Target, a tail assembly chaperone from Adonisia turfae: MLLKYNPRKVQPAAQGVRYLDGVPIRPGINYDLSEGQIETIKAHPSLSRYEEWGAIEWVKGGGEVEAKPEAKSEADKLARLGALDDLTVDEAEKIVDVEHDVDLLQAWANRDKRVTLRNAINQRISEVQEGRA

Starting nanobody: QVQLQESGGGLVQAGGSLRLSCTASGRTFSINLMGWFRQAPGKEREFVATVNRNGGITDYADSVKGRFTISRDNAKNTVYLQMNSLKPEDTAVYYCAATRRLGPGSLLFSIYWGQGTQVTVSS

Modelled complex:
Amino acid sequence: MLLKYNPRKVQPAAQGVRYLDGVPIRPGINYDLSEGQIETIKAHPSLSRYEEWGAIEWVKGGGEVEAKPEAKSEADKLARLGALDDLTVDEAEKIVDVEHDVDLLQAWANRDKRVTLRNAINQRISEVQEGRA
Amino acid sequence: QVQLQESGGGLVQAGGSLRLSCTASGRTFSINLMGWFRQAPGKEREFVATVNRNGGITDYADSVKGRFTISRDNAKNTVYLQMNSLKPEDTAVYYCAATRRLGPGSLLFSIYWGQGTQVTVSS
Repeated sequence: MLLKYNPRKVQPAAQGVRYLDGVPIRPGINYDLSEGQIETIKAHPSLSRYEEWGAIEWVKGGGEVEAKPEAKSEADKLARLGALDDLTVDEAEKIVDVEHDVDLLQAWANRDKRVTLRNAINQRISEVQEGRA
Repeated sequence: QVQLQESGGGLVQAGGSLRLSCTASGRTFSINLMGWFRQAPGKEREFVATVNRNGGITDYADSVKGRFTISRDNAKNTVYLQMNSLKPEDTAVYYCAATRRLGPGSLLFSIYWGQGTQVTVSS
């Protein structure tokens, strides 16, 4: 069973990540919670109130879907692959300037059509490969 | 704040076709990538296909290239996976996935998953 969190049903309505005894719960289905984190949430004195509001639901399927490190890492890589897509060139360049993963930088350069950004990415690749970064 | 609901799974003969749909609800304006993963019994969940926000960039696993097509209708907050020339090896639970950037300029993303839809391809 997975924890599904809808912050809009909290009273008063909330947004974003909520922490219950230090365990982060995200809007939507929380597939990355450990067994111990789940037990912490289940022991939380406010859980029944969240359930009564419908803000926390226990949904089928998550415990049966193993998120092996490779599968989780693959999804994280895909999220980072699209990281520049919705940023301005100025915002994206700030991210490029601190990235050290040459394979990711190359994938960004292959993906993005904006010439100024591609030039900045290619320069960053050179800096990392030369050891100046 | 993003919920994903898959549909379109079922039983189909080898060589047949299915179209999967995944509809997003909640704060859908912040969704970046949408896509599909699949998991066969006893196997790792594996990447199938993704499409970016404006539909201009798609990626496919090698095993499905030329047979599967991903598309996205932002007006309906829906991603589709058209699966043609299906093989028994395509049998799996198919999961919709979506990413959301956690803040302006952040490298942190939330990943949302659907509950999955079963696709079974018989010979």

At the starting site, binder Leu33, Phe37 and Phe47 covered target Leu78, while CDR3 lay over the nearby helical Ala75, Ala79 and Ala83. Binder Arg53 and Arg101 paired with target Asp86, and binder Asp59 with target Arg111. Numbering is sequential along each chain rather than by an antibody scheme. All structures and binding outcomes here were predicted, not measured.

The first step, Leu33Ile, Arg101Trp and Gly105Arg, likely made the nanobody a looser binder. No reliable pose emerged. CDR1 Leu33 had touched target Leu78, and CDR3 Gly105 had grazed target Leu87 and Ile95. Tryptophan could not reproduce Arg101's salt bridge to target Asp86, one plausible cost.

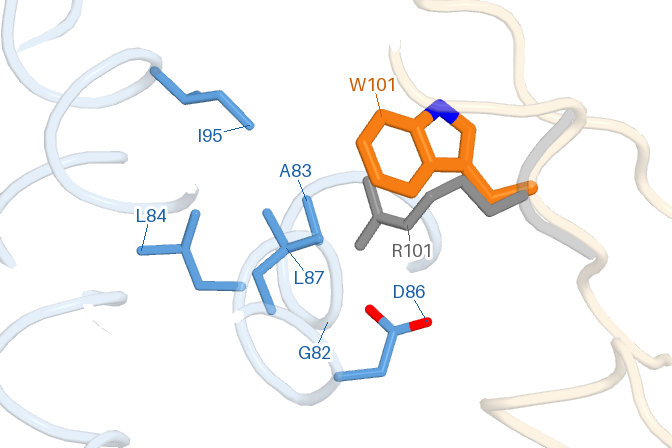
Arg101Trp near target Ala83, Asp86 and Leu87, with the old side chain gray, the new one orange and target residues blue. Dashes in these pictures mark polar contacts in a single prediction; the text counts only contacts that most of the models share.

With Asn32Tyr, Arg101Lys and Tyr112Phe, predicted recognition was poorer than in the working design, and the pose was uncertain. Lysine kept the charge at 101 but lacked arginine's spread of hydrogen-bond donors, while tyrosine put Asn32's bond to the target Gly82 backbone at risk. Tyr112 had made no lasting contact.

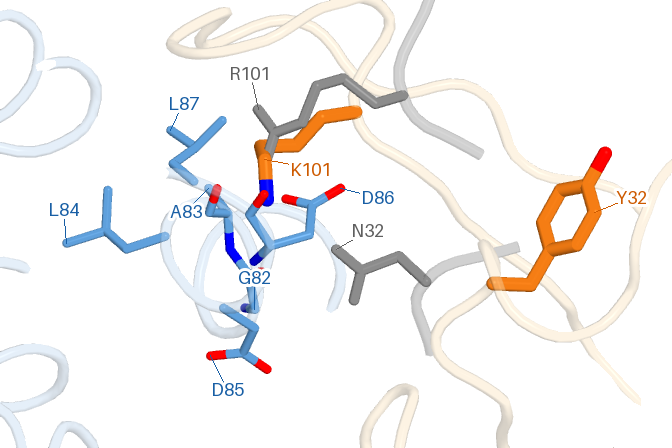
Arg101Lys and Asn32Tyr near target Gly82, Ala83 and Asp86.

The predicted effect of Asn32His, Leu33Ser and Ile57Tyr was to weaken binding. The model could not place this variant reliably. Serine may have been too small and polar to cover target Leu78, though the contacts of Asn32 with target Gly82 and CDR2 Ile57 with target Arg111 were also at stake.

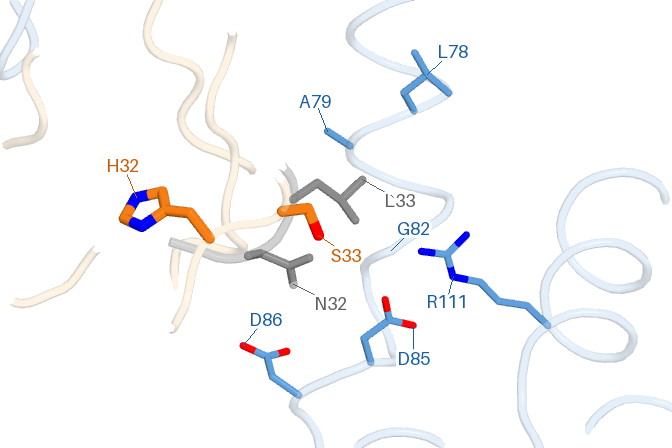
Leu33Ser and Asn32His near target Leu78 and Gly82.

When Arg53Trp, Ser110Arg and Ile111Phe were introduced, the modelled complex was about as tight as before, and they were dropped. In a shifted pose, Trp53 traded the salt bridge for packing on target Asp85 and Asp86 and a hydrogen bond to the Asp85 backbone, perhaps an even exchange. Arg110 found no steady partner, and Phe111 kept target Ala75 but lost Asp76.

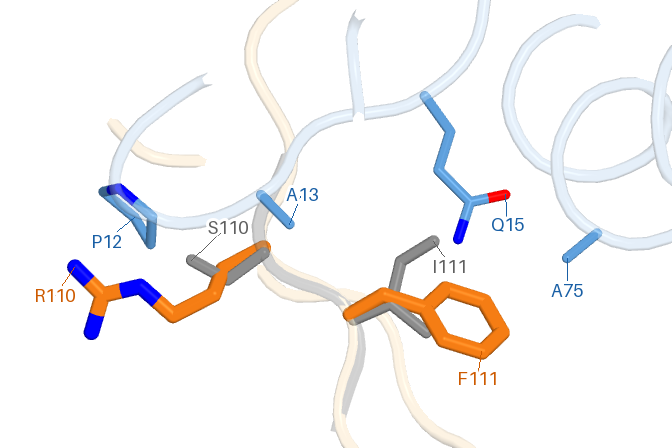
Ile111Phe and Ser110Arg near target Gln15 and Ala75.

Leu108Asp, Ser110Lys and Ile111Val were expected to strengthen binding, and entered the working design. As the pose moved, two previously idle CDR3 positions found partners, which may explain the gain. Asp108 bonded to the target Ile29 backbone and touched Tyr31, and Lys110 formed a salt bridge with target Glu64. Val111 stayed on target Ala75. Binder Leu107 gained target Arg80 and Trp108, while Asn32 lost its bond to Gly82.

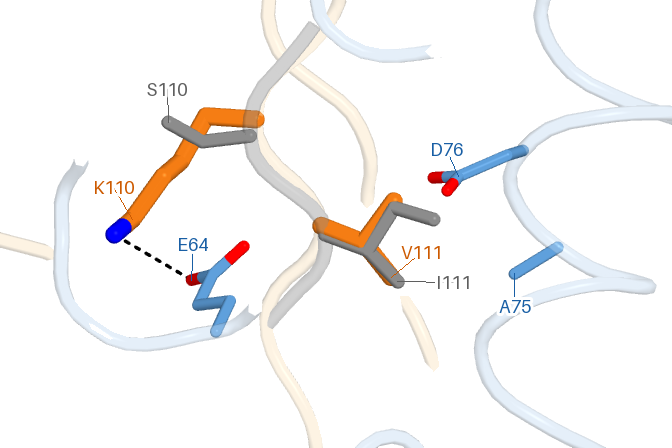
Ile111Val and Ser110Lys near target Glu64, Ala75 and Asp76.

Ile57Leu, Thr99Tyr and Leu107His likely loosened binding, and gave no dependable pose. Ile57 had rested on target Arg111, Thr99 on Ala79, and Leu107 on Arg80, Ile95 and Trp108. A polar histidine might have suited that largely nonpolar patch less well in this arrangement, but the contacts did not settle the cause.

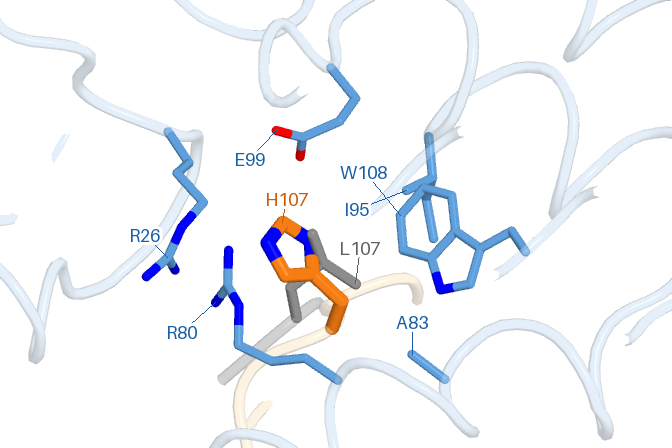
Leu107His near target Arg80, Ile95 and Trp108.

In the Asn52Ser, Thr99Tyr and Val111Leu variant, predicted recognition roughly equalled that of the working design, which was retained. Tyr99 reached beyond target Ala79 to pack on Ala75 and bond to its backbone, and the shifted pose let Asn32 bond to target Gly82 and Asp86. Losses apparently offset this: Ser52 only touched target Asp85 where asparagine had hydrogen-bonded, Leu111 merely brushed Ala75, and the bonds to target Glu64 and Arg80 disappeared.

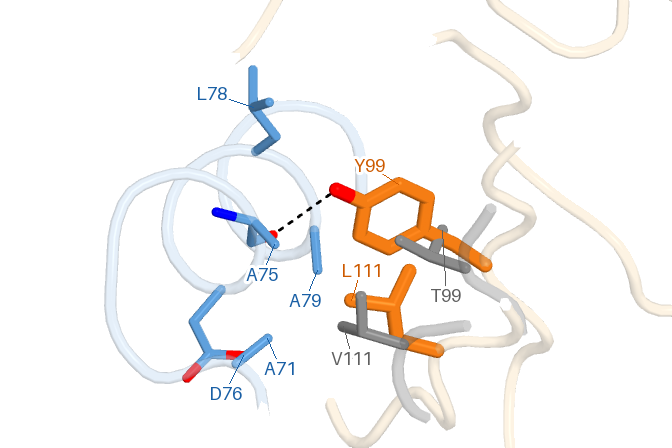
Thr99Tyr and Val111Leu near target Ala75 and Ala79.

What Thr99Tyr, Leu107His and Lys110Gln did to predicted binding was strengthen it greatly, and all were carried forward. The pose shifted, and CDR3 ran along the target strand around Tyr19, with binder His107, Phe109 and Val111 pairing backbone to backbone with Asp21, Tyr19 and Val17. Gln110 gave up the Glu64 salt bridge but bonded to target Arg18 and the Gln15 and Val17 backbones. His107 kept contact with target Ile95, and Tyr99 engaged Ala75 and Ala79.

Thr99Tyr and Leu107His had fared poorly alongside Ile57Leu with lysine still at 110. A neutral amide plausibly suited target Arg18 better than another positive charge, although no variant tested Lys110Gln alone.

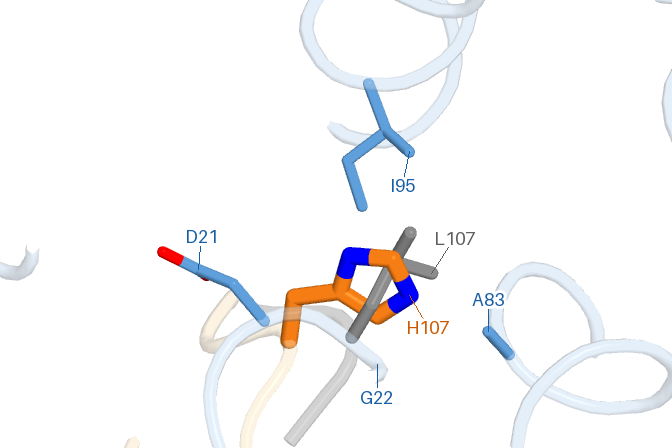
Leu107His near target Asp21, Gly22 and Ile95.

With Leu33Phe, Ile57Phe and Val111Ile introduced, the modelled complex was much weaker and its pose unresolved. Each side chain grew at an existing contact: 33 on target Leu78, 57 on target Arg111, and 111 on target Val17 and Tyr19. Crowding by the rigid rings was one possible cause.

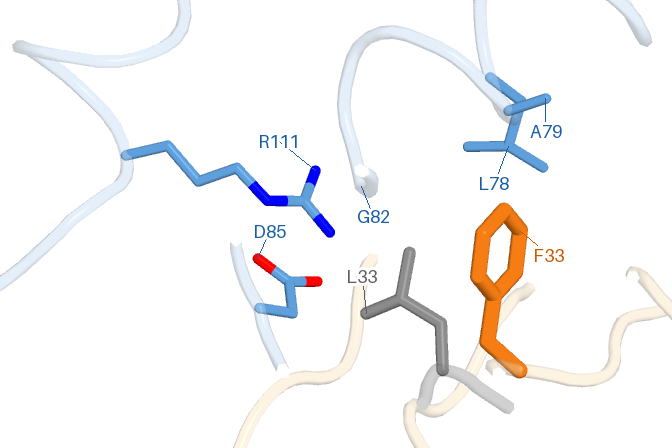
Leu33Phe near target Leu78 and Gly82.

Ile57Trp, Asp108His and Val111Met were expected to weaken binding sharply, and no credible pose was found. Despite the like charge nearby, Asp108 had bonded to the target Asp21 backbone and to His44, a geometry histidine may not have matched. The substitutions at 57 and 111 also added bulk against target Arg111 and Tyr19.

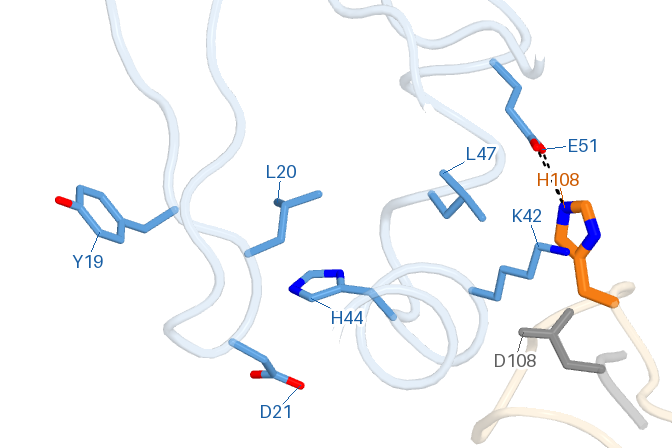
Asp108His near target Leu20, Asp21 and His44.

Asn32His, His107Gln and Val111Trp likely made a far looser binder, with no settled pose. Tryptophan may have been too large for the strand pairing at target Val17. Asn32's bond to target Gly82 and the packing of the His107 ring on target Asp21 and Ile95 could also have suffered.

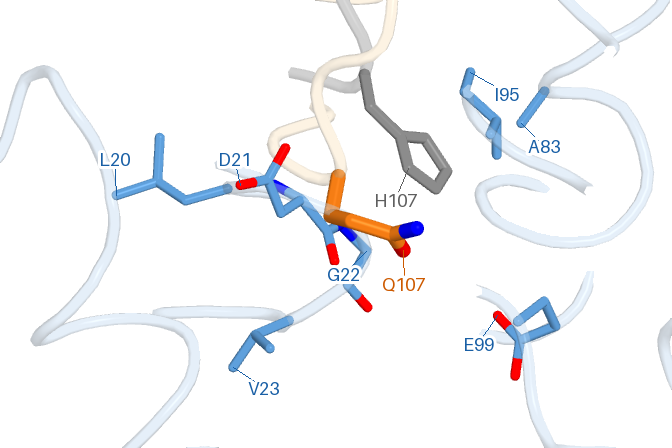
His107Gln near target Asp21, Gly22 and Ile95.

In the Asn52Ser, Ile57Leu and Val111Leu variant, predicted recognition was greatly improved, and it became the working design. Ser52 still touched target Asp85, Leu57 now reached Asp85 as well as Arg111, and Leu111 preserved the contacts with target Val17 and Tyr19. These modest differences did not account for so large a gain, though a closer fit was possible. Each substitution had appeared earlier in a set that brought no benefit, suggesting that context mattered.

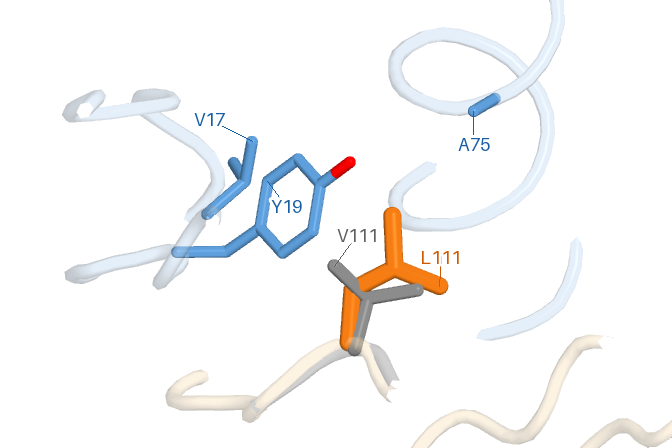
Val111Leu near target Val17 and Tyr19.

The predicted effect of Arg101Tyr, Phe109Gln and Gln110Asn was to weaken binding severely, leaving the pose in doubt. Tyrosine removed the charge facing target Asp86, and glutamine removed the ring lying on target Tyr19 and Ala83. The shorter asparagine may have failed to reach target Gln15, Val17 and Arg18.

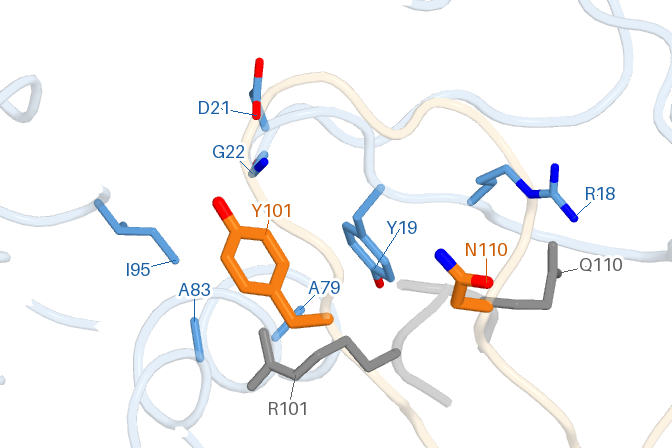
Arg101Tyr and Gln110Asn near target Arg18, Tyr19 and Ala83.

When Asp59Pro, Tyr99Trp and Asp108Phe were introduced, the modelled complex was far weaker and could not be positioned reliably. Proline could not form the salt bridge to target Arg111, nor phenylalanine the side-chain bond to His44. Tryptophan may also have fitted poorly among target Tyr19, Ala75 and Ala79.

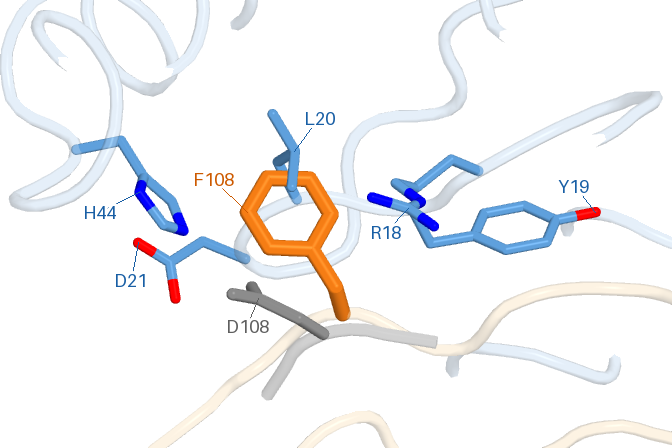
Asp108Phe near target Leu20, Asp21 and His44.

Tyr99Phe, Arg101Gly and Leu111Val were expected to weaken binding greatly, and yielded no trustworthy pose. Valine had served at 111 before, so suspicion fell more on losing the hydroxyl that could bond to target Ala75 and the arginine that engaged Ala83, Asp86 and Leu87.

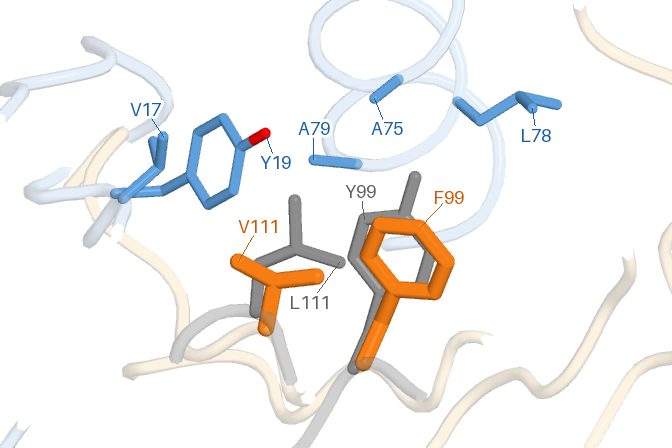
Tyr99Phe and Leu111Val near target Val17, Tyr19 and Ala75.

Ser52Asn, Asp108Leu and Gln110Ala likely made the nanobody a much looser binder, again without a clear pose. Asparagine at 52, beside target Asp85, had been tolerated earlier. The likelier cost was stripping the polar groups from 108 and 110, which had bonded to target His44, Arg18 and the nearby backbone.

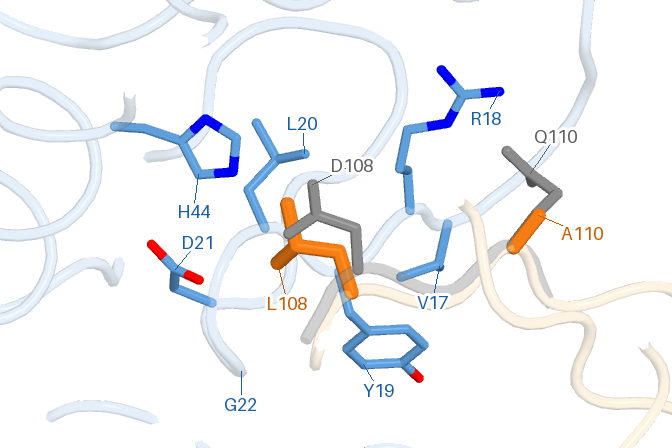
Asp108Leu and Gln110Ala near target Arg18, Asp21 and His44.

The best design came from the twelfth step and carried Asn52Ser, Ile57Leu, Thr99Tyr, Leu107His, Leu108Asp, Ser110Gln and Ile111Leu relative to the start. It was predicted to bind far better than the starting nanobody, with a confidently modelled interface.

Final nanobody: QVQLQESGGGLVQAGGSLRLSCTASGRTFSINLMGWFRQAPGKEREFVATVSRNGGLTDYADSVKGRFTISRDNAKNTVYLQMNSLKPEDTAVYYCAAYRRLGPGSHDFQLYWGQGTQVTVSS

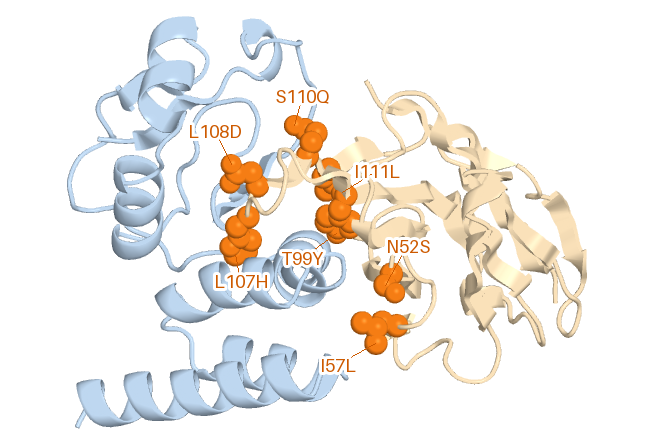
The whole final complex, with the target pale blue, the binder pale orange and side chains differing from the start as orange spheres.

Overall, the predictions favored a binder that gripped the target's helical face while pairing CDR3 with target residues Val17 to Gly22. That pairing used His107 by target Asp21 and Ile95, a short polar Asp108 by His44, aromatic Phe109 on Tyr19, neutral Gln110 by Arg18, and aliphatic Leu111 on Val17. On the helical side, they favored hydrophobic Leu33, Phe37 and Phe47 over target Leu78, and Tyr99 against Ala75 and Ala79. Around these, binder Asn32 bonded to target Gly82, Ser52 and Leu57 lay on Asp85, and the salt bridges from Arg101 to target Asp86 and Asp59 to target Arg111 persisted.

The predictions argued against replacing binder Arg101, Asn32 or Leu33, putting aromatic rings at 57, or losing the hydrogen-bonding side chains at 99, 108 and 110 once the strand had paired. Because substitutions always came in groups, these preferences remained inferences about combinations.